Computed replacements in a minibinder against a HesB family protein

The target was a HesB family protein from Clostridiaceae, and the sequence below may be only one domain of it. Proteins of this family are generally linked to the assembly of iron-sulfur clusters. The binder was an 89-residue minibinder with two helices and two strands in contact or close to it. Structures and outcomes alike were computed, not measured: every effect on binding was read from how a structure prediction model judged the interface.

Target sequence: METTKKEVLTLSEGAYNEFKSFLASNNVTDSNIRISLAGYACSGPRFGLMVDAPGAEDLVATVNDINFIVEKNLYEEFEGFQILSSEENFGQGMVLRPNKVDDSAGGCSSCSGC
Starting binder sequence: GKYRISEKIFRNFLRTLRKVLERLKRRLDKGDEDTATVFVLMFLYDDDDGVLLIAVTVTLRKGTDDVDEVLRKVKRKFREKIEEIQRRQ

Co-folded model of the target and the binder:
Amino acid sequence: METTKKEVLTLSEGAYNEFKSFLASNNVTDSNIRISLAGYACSGPRFGLMVDAPGAEDLVATVNDINFIVEKNLYEEFEGFQILSSEENFGQGMVLRPNKVDDSAGGCSSCSGC
Amino acid sequence: GKYRISEKIFRNFLRTLRKVLERLKRRLDKGDEDTATVFVLMFLYDDDDGVLLIAVTVTLRKGTDDVDEVLRKVKRKFREKIEEIQRRQ
């Protein structure tokens, strides 16, 4: 069964509710939220979110009333994303993570370029 | 540890935001609306794997605001929120 490989973004009901509450707290009424690469830190890539509209080179993942926008090149690099609630992240705060983990390519080498 | 944002990461993020703002400005200039809302979120990490989600909202006004001014507002608001959070922690 091959029904799960096209997910651009996944999040639990709890994560969605927390994210939705966060948007409401900030008076955000636009439902189009772009995921964007901010850069790389020693511990991995960093992302940000911003209001935008989808274009021809974007994938859109709709979760209830929110449209998450991811550029195709970004999806190809990270193979989708997850939003975890604070509870799912062990009380460490709500977080967005890429699905692709490339730790094996770096091995145990020292972190160069960080 | 304190929550910090790498200046390089922040600058790269603002460059992407500039492109989005330029697109938003063009749509605003062509449309019937006088304002557009700019909403930006960023994840901050500390050395202890703590994560904070910081949001900034600014208004882009037709005929009044330019992209550079809005970017300065976003940058200022982010730094103010980070400082406030660090002061409470």
């Amino acid at each position: 069964m091959e029904t799960t490989k096209k997910e651009v973004l996944t999040l639990s009901e709890g994560a969605y509710n927390e994210f939705k509450s966060f948007l409401a707290s900030n008076n955000v009424t636009d439902s189009n939220i772009r995921i964007s690469l901010a850069g790389y830190a020693c511990s991995g890539p960093r992302f940000g979110l911003m209001v935008d509209a989808p274009g021809a080179e974007d994938l859109v993942a709709t979760v209830n009333d929110i449209n998450f926008i991811v550029e195709k090149n970004l999806y190809e690099e990270f193979e989708g994303f997850q939003i975890l609630s604070s509870e799912e992240n062990f009380g460490q705060g709500m977080v967005l993570r890429p699905n692709k983990v490339d730790d094996s390519a770096g091995g145990c080498s020292s972190c160069s370029g960080c | 540890g304190k929550y910090r944002i790498s200046e390089k990461i922040f600058r790269n993020f603002l460059r992407t935001l500039r492109k989005v703002l330029e697109r938003l400005k063009r749509r605003l200039d062509k449309g019937d609306e006088d304002t557009a809302t700019v909403f930006v979120l960023m994840f901050l990490y500390d050395d202890d794997d703590g994560v904070l989600l910081i949001a900034v909202t600014v208004t882009l006004r037709k005929g009044t605001d330019d992209v550079d001014e809005v970017l300065r507002k976003v940058k200022r608001k982010f730094r103010e929120k980070i400082e406030e959070i660090q002061r409470r922690q």

The site on the target was largely hydrophobic. Its strands supplied Ala38, Leu49, Met50, Val51, Val95 and Leu96, a helix added Phe19, Phe22, Leu23 and Asn26, and Arg34, Arg46 and Asp52 brought charge to the surroundings. In the starting model, binder helix 1 lay over target Ala38 and Met50 through Ile9 and Phe13. Binder strand 1 paired with the target through backbone hydrogen bonds from Phe39 to Val51 and from Leu41 to Leu49. Binder strand 2 met the loop around target Gln92. Each mutant below was compared with the parent sequence, meaning the best design so far.

1. The first mutant carried Val40Trp in strand 1, and its predicted consequence for complex formation was a loss. The parent sequence stayed. Val40 had made only slight contact with target Leu49 and Met50. The model settled on no dependable placement for the mutant, so the new contacts cannot be described; the much larger indole may simply have been hard to fit.

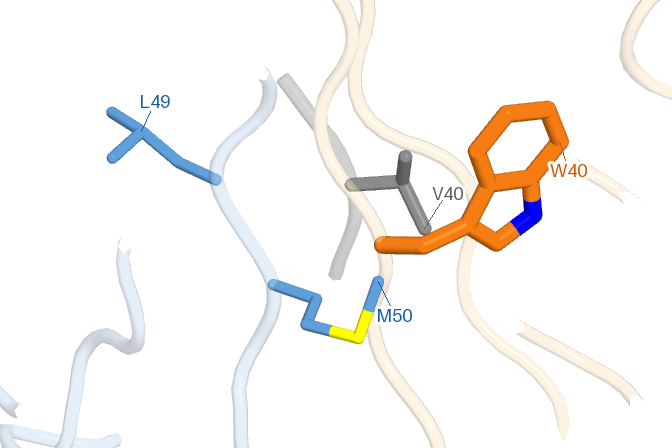
Close-up of Val40Trp with target Leu49 and Met50; the old side chain is gray, the new one orange and the target's residues blue. Only one of the repeated predictions is pictured each time, with dashes for its possible hydrogen bonds; the text counts only contacts that most of the models share.

2. With Ile9Ala in helix 1, the overall complex seemed more loosely bound in the model, and the replacement was dropped. Ile9 had packed against target Ala38, Gly39, Tyr40, Ala41 and Arg46. Alanine offers far less hydrophobic surface, which probably weakened that contact, although the mutant's pose was too uncertain to show it.

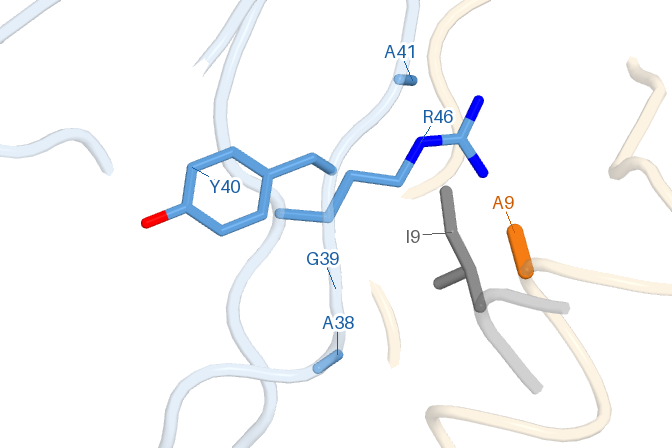
Close-up of Ile9Ala with target Ala38, Gly39, Tyr40, Ala41 and Arg46.

3. Assuming the binder acquired Phe13Val, Leu41Phe and Phe43Met together, the complex with the target was predicted to be less stable. The parent sequence was retained. Phe13 had covered target Ala38, Gly48 and Met50; Leu41 had sat on Phe19, Phe22 and Leu49; Phe43 had packed on Leu49, Met94, Val95 and Leu96. All three replacements were hydrophobic, so the change was one of size and shape. No reliable pose emerged, and the loss cannot be assigned to any one of them.

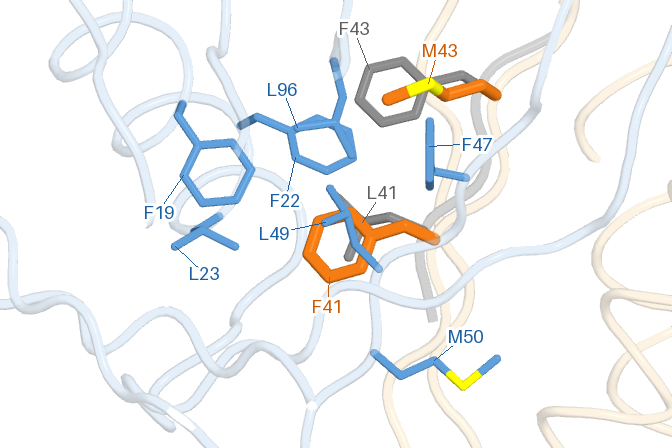
Close-up of Leu41Phe and Phe43Met with target Phe19, Phe22, Leu23, Phe47, Leu49, Met50 and Leu96.

4. The next mutant combined Ile9Gln, Phe43Asn and Asp49Asn, and the predicted consequence for complex formation was a large loss. It was not carried forward. Ile9 and Phe43 had both been packed on the target, while Asp49, in strand 2, had only grazed target Gln92. Placing polar amides at two hydrophobic contacts is a likely contributor, but the three changes were not separated and the model gave no trustworthy interface.

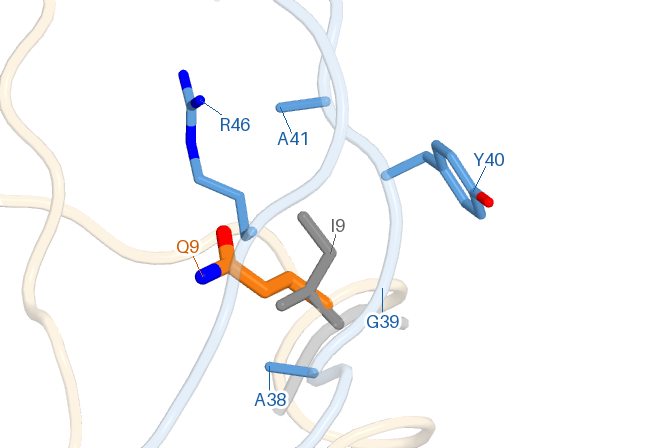
Close-up of Ile9Gln with target Ala38, Gly39, Tyr40, Ala41 and Arg46.

5. With Phe43Ala, the overall complex seemed more loosely bound by prediction, and the parent sequence remained in place. This mutant tested position 43 alone. The phenyl ring had rested on target Leu49, Met94, Val95 and Leu96, and a methyl group cannot cover that surface, which plausibly explains the loss. Here too the modelled pose was unreliable.

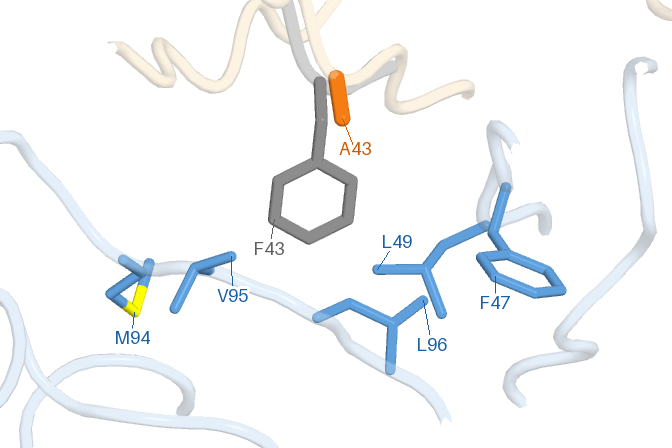
Close-up of Phe43Ala with target Phe47, Leu49, Met94, Val95 and Leu96.

6. Assuming the binder acquired Leu41Met, the complex with the target was predicted to be far more stable, and this mutant became the new parent sequence. Methionine kept leucine's packing on target Phe19, Phe22 and Leu49 and the backbone pairing with Leu49, and it added contacts with Leu23 and Ile33. Its longer, flexible side chain probably filled this hydrophobic pocket better.

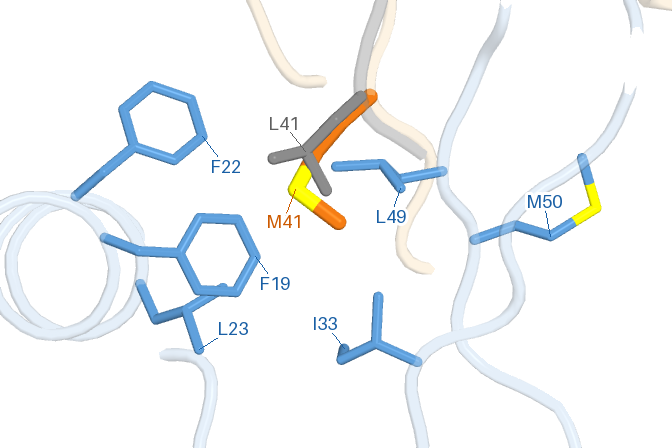
Close-up of Leu41Met with target Phe19, Phe22, Leu23, Ile33, Leu49 and Met50.

7. Asn12Leu, in helix 1, was then placed in the new parent, and its predicted consequence for complex formation was a loss. The replacement was set aside. Asn12 had only brushed target Ala38 and Gly39; Leu12 touched Ala38 just as lightly. Elsewhere, binder Leu53 gained packing on target Met94. These contacts do not explain the poorer result.

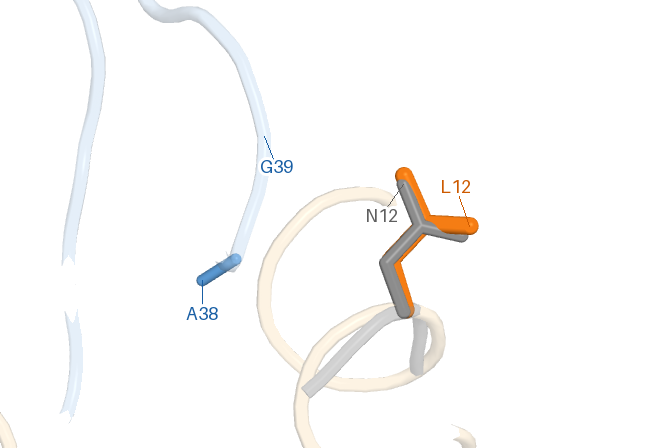
Close-up of Asn12Leu with target Ala38 and Gly39.

8. With Phe43Tyr, the overall complex seemed more loosely bound in the model, so phenylalanine stayed. Tyrosine still packed on target Val95 and Leu96, and its side chain gained a hydrogen bond to the backbone of Leu96, but the packing on Leu49 disappeared. The new polar contact perhaps did not repay that lost hydrophobic one.

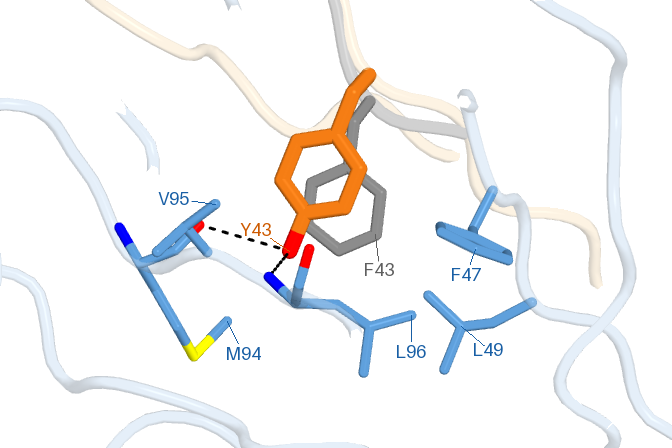
Close-up of Phe43Tyr with target Phe47, Leu49, Met94, Val95 and Leu96.

9. Assuming the binder acquired Val51Ile in strand 2, the complex with the target was predicted to be less stable. Valine was kept. Both side chains packed on target Val95, and both residues held the backbone hydrogen bond with Gln92. The listed contacts were therefore unchanged and leave the loss unexplained.

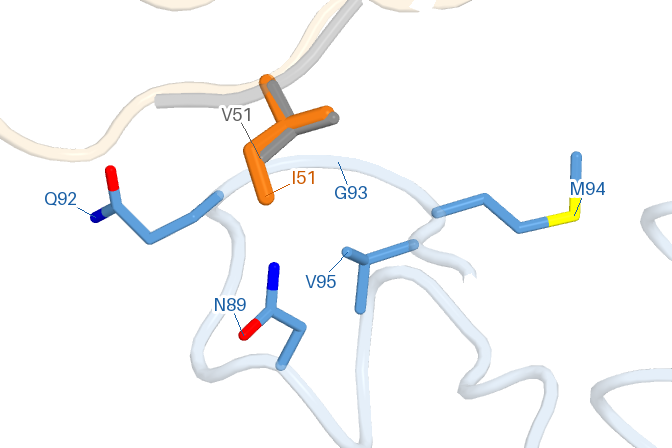
Close-up of Val51Ile with target Asn89, Gln92, Gly93, Met94 and Val95.

10. Ile54Leu, also in strand 2, came next, and the predicted consequence for complex formation was a loss. The parent sequence was unchanged. Isoleucine and leucine are equal in size and differ only in branching, and each made the same faint contact with target Phe22. Nothing at the interface accounts for the difference.

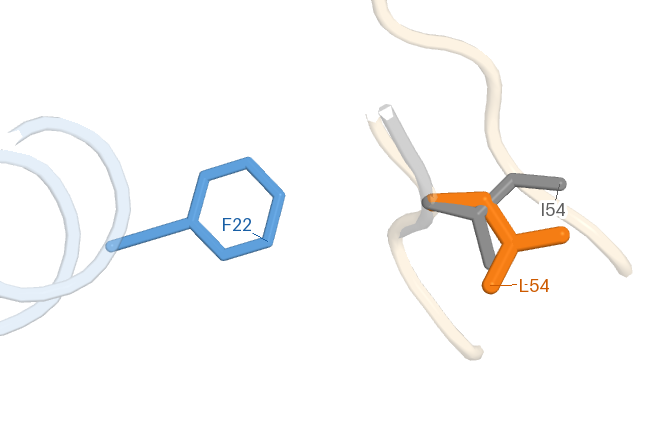
Close-up of Ile54Leu with target Phe22.

11. With Phe13Lys, Met41Phe and Ala55Val together, the overall complex seemed much more loosely bound by prediction, and none of the three was kept. Lys13 held on to target Ala38 but lost Gly48 and Met50. Phe41 gave up Phe19 and Ile33 while gaining Val28 and Met50, and Val55 added Asn26 to its contact with Phe22. Exchanging an aromatic ring for a charged chain at position 13 probably hurt, though the individual shares are unknown.

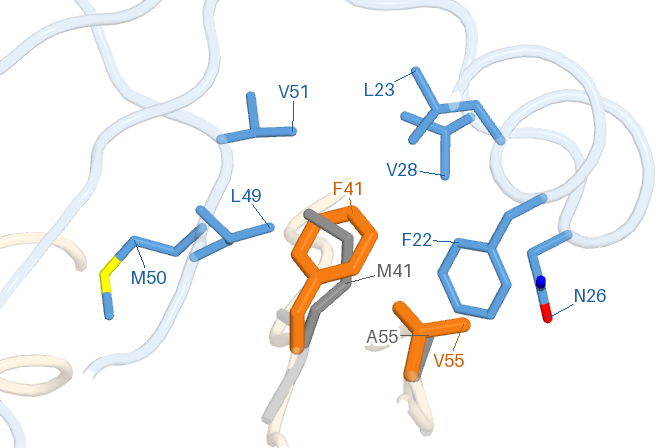
Close-up of Met41Phe and Ala55Val with target Phe22, Leu23, Asn26, Val28, Leu49, Met50 and Val51.

12. Assuming the binder acquired Ala55Ser in strand 2, the complex with the target was predicted to be about as stable as before. The parent sequence was retained. Serine kept the packing on target Phe22 and added a hydrogen bond to Asn26. The cost of placing a polar group beside phenylalanine may have cancelled that gain.

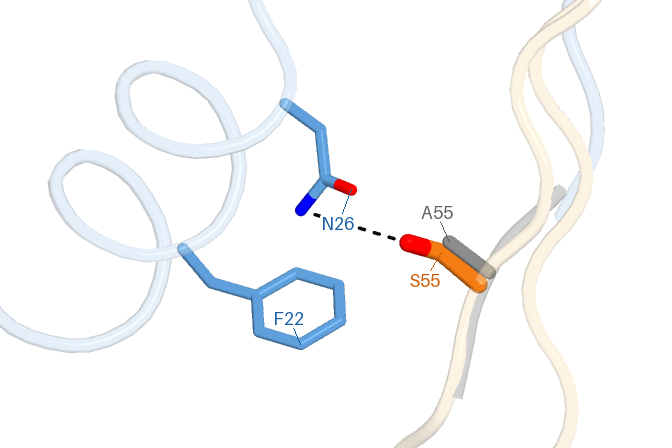
Close-up of Ala55Ser with target Phe22 and Asn26.

13. The next mutant joined Phe13Trp, Arg23Thr and Phe43Asp, and its predicted consequence for complex formation was a large loss. It was discarded. Trp13 kept phenylalanine's contacts and added target Ser36. Thr23 lost the salt bridge that Arg23 had made with target Asp52. Asp43 formed a salt bridge with target Arg46 and hydrogen bonds with Phe47, but left Leu49, Val95 and Leu96. The whole pose shifted, so no single replacement can be blamed; losing hydrophobic cover at position 43 is one plausible factor.

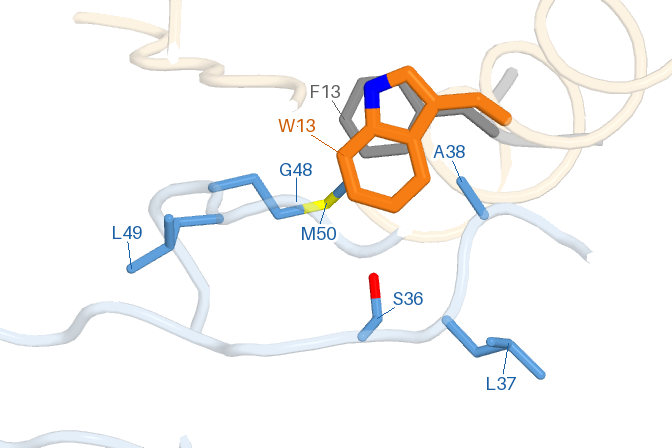
Close-up of Phe13Trp with target Ser36, Leu37, Ala38, Gly48, Leu49 and Met50.

14. With Val51Lys, the overall complex seemed much more loosely bound in the model, and valine remained. Lys51 still packed on target Val95, but the backbone hydrogen bond with Gln92 was gone, and binder Met41 lost its contacts with target Leu23 and Ile33. A charged side chain is probably a poor match for the hydrophobic surface of Val95.

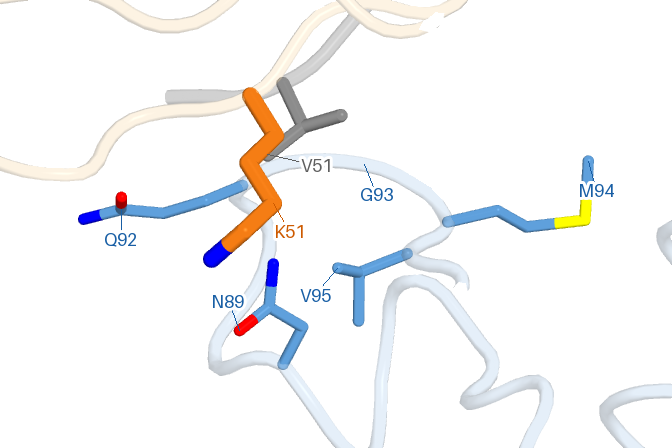
Close-up of Val51Lys with target Asn89, Gln92, Gly93, Met94 and Val95.

15. Assuming the binder acquired Gly1Ser, Asn12Leu and Phe39Asn together, the complex with the target was predicted to be more stable, and this mutant became the parent sequence. Residue 1 touched nothing on the target before or after. Leu12 now packed on target Ala38, yet Asn12Leu alone had been predicted to weaken the same parent. Asn39 gave up Leu23 and Asn26 but kept Val28, Val51 and the backbone pairing with Val51. Asparagine may suit this partly polar edge, but the gain belongs to the combination.

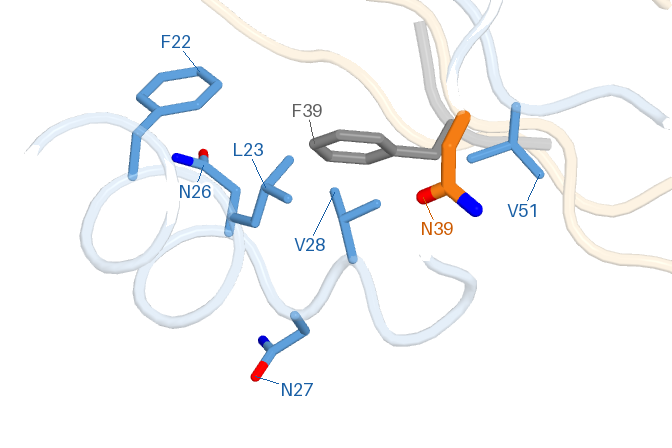
Close-up of Phe39Asn with target Phe22, Leu23, Asn26, Asn27, Val28 and Val51.

16. Phe43Trp was introduced next, and its predicted consequence for complex formation was a gain. Tryptophan was carried forward in the parent sequence. It kept phenylalanine's packing on target Leu49, Val95 and Leu96, reached Phe47 as well, and made a side-chain hydrogen bond to the backbone of Met94. The larger aromatic surface, with a polar group that found a partner, probably accounts for the improvement.

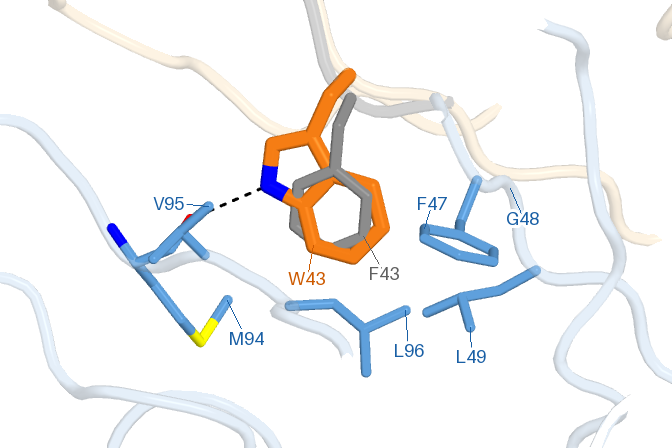
Close-up of Phe43Trp with target Phe47, Gly48, Leu49, Met94, Val95 and Leu96.

17. With Leu17Ile, Val51Pro and Ile54Gly together, the overall complex seemed more loosely bound by prediction, and the parent sequence stood. Ile17 still packed on target Met50, and Gly54 touched Phe22 as faintly as isoleucine had. Pro51 kept Val95 but lost Gly93 and the backbone hydrogen bond with Gln92. Proline is poorly suited to strand pairing, a likely but unisolated cause.

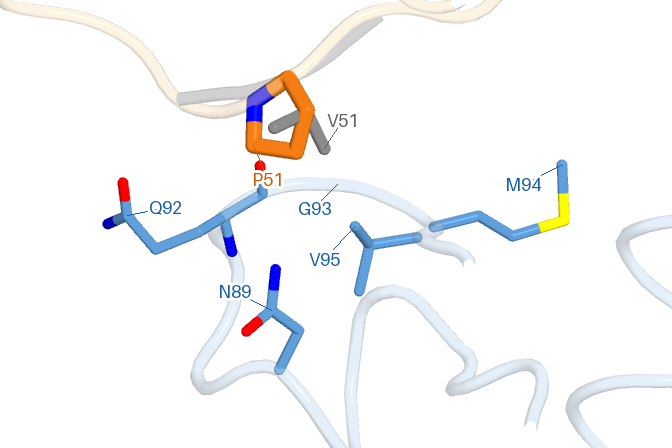
Close-up of Val51Pro with target Asn89, Gln92, Gly93, Met94 and Val95.

18. Assuming the binder acquired Ile85Phe in helix 2, the complex with the target was predicted to be less stable, and isoleucine was kept. Neither side chain met the target. Elsewhere, Trp43 lost target Phe47 and binder Lys81 lost its hydrogen bond to Asn26. Why a change away from the interface should do this is not clear from the contacts.

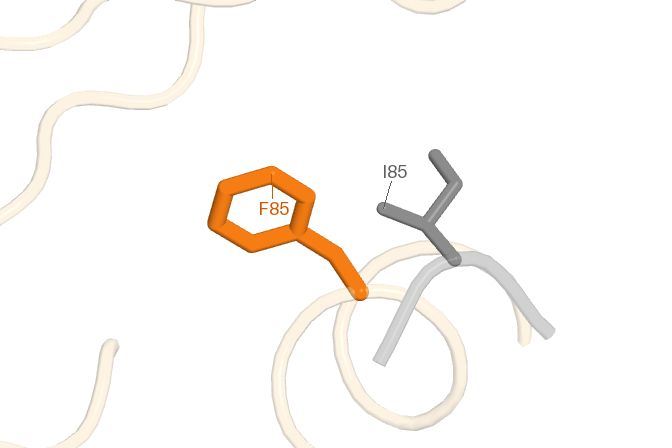
Close-up of Ile85Phe, with no target residue close enough to be drawn.

The best design overall was the mutant of paragraph 16, which carried Gly1Ser, Asn12Leu, Phe39Asn, Leu41Met and Phe43Trp. It was predicted to bind far better than the starting sequence, and its modelled interface was a confident one. Whether it binds in reality is unknown.

Best binder sequence: SKYRISEKIFRLFLRTLRKVLERLKRRLDKGDEDTATVNVMMWLYDDDDGVLLIAVTVTLRKGTDDVDEVLRKVKRKFREKIEEIQRRQ

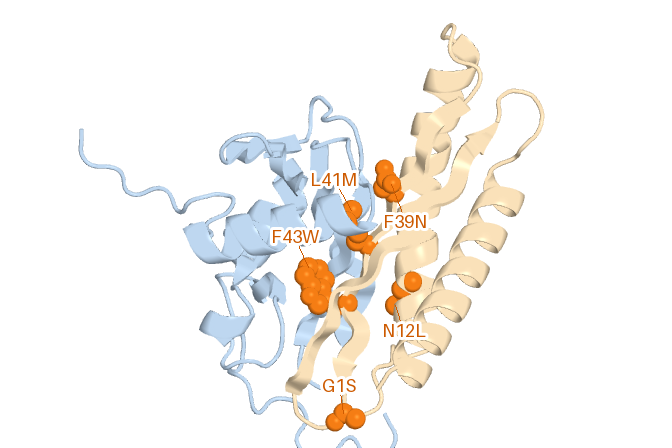
The whole final complex, with the target in pale blue, the binder in pale orange and the side chains that differ from the start as orange spheres.

What this target wants from a binder, as far as the predictions go, is a well-fitted hydrophobic face on a paired strand. Position 43 carried much of it: they favor a large aromatic side chain over target Leu49, Val95 and Leu96, with tryptophan ahead of phenylalanine, and tyrosine and alanine both poorer than phenylalanine. At position 41 they favor flexible methionine over leucine; phenylalanine appeared there only in losing combinations. Position 51 favored valine, with isoleucine worse and lysine much worse, and its backbone bond to target Gln92 seems worth protecting.

On helix 1, isoleucine at position 9 was preferred to alanine. Phenylalanine at position 13 and arginine at position 23, facing target Asp52, look worth keeping, but their replacements were only tried alongside others. Position 55 accepted alanine or serine equally. Asparagine at position 39 was compatible with a better design, though its own effect was never isolated. The predictions advise against putting charged or small side chains on the hydrophobic patch, and against assuming that an added hydrogen bond will pay for lost packing.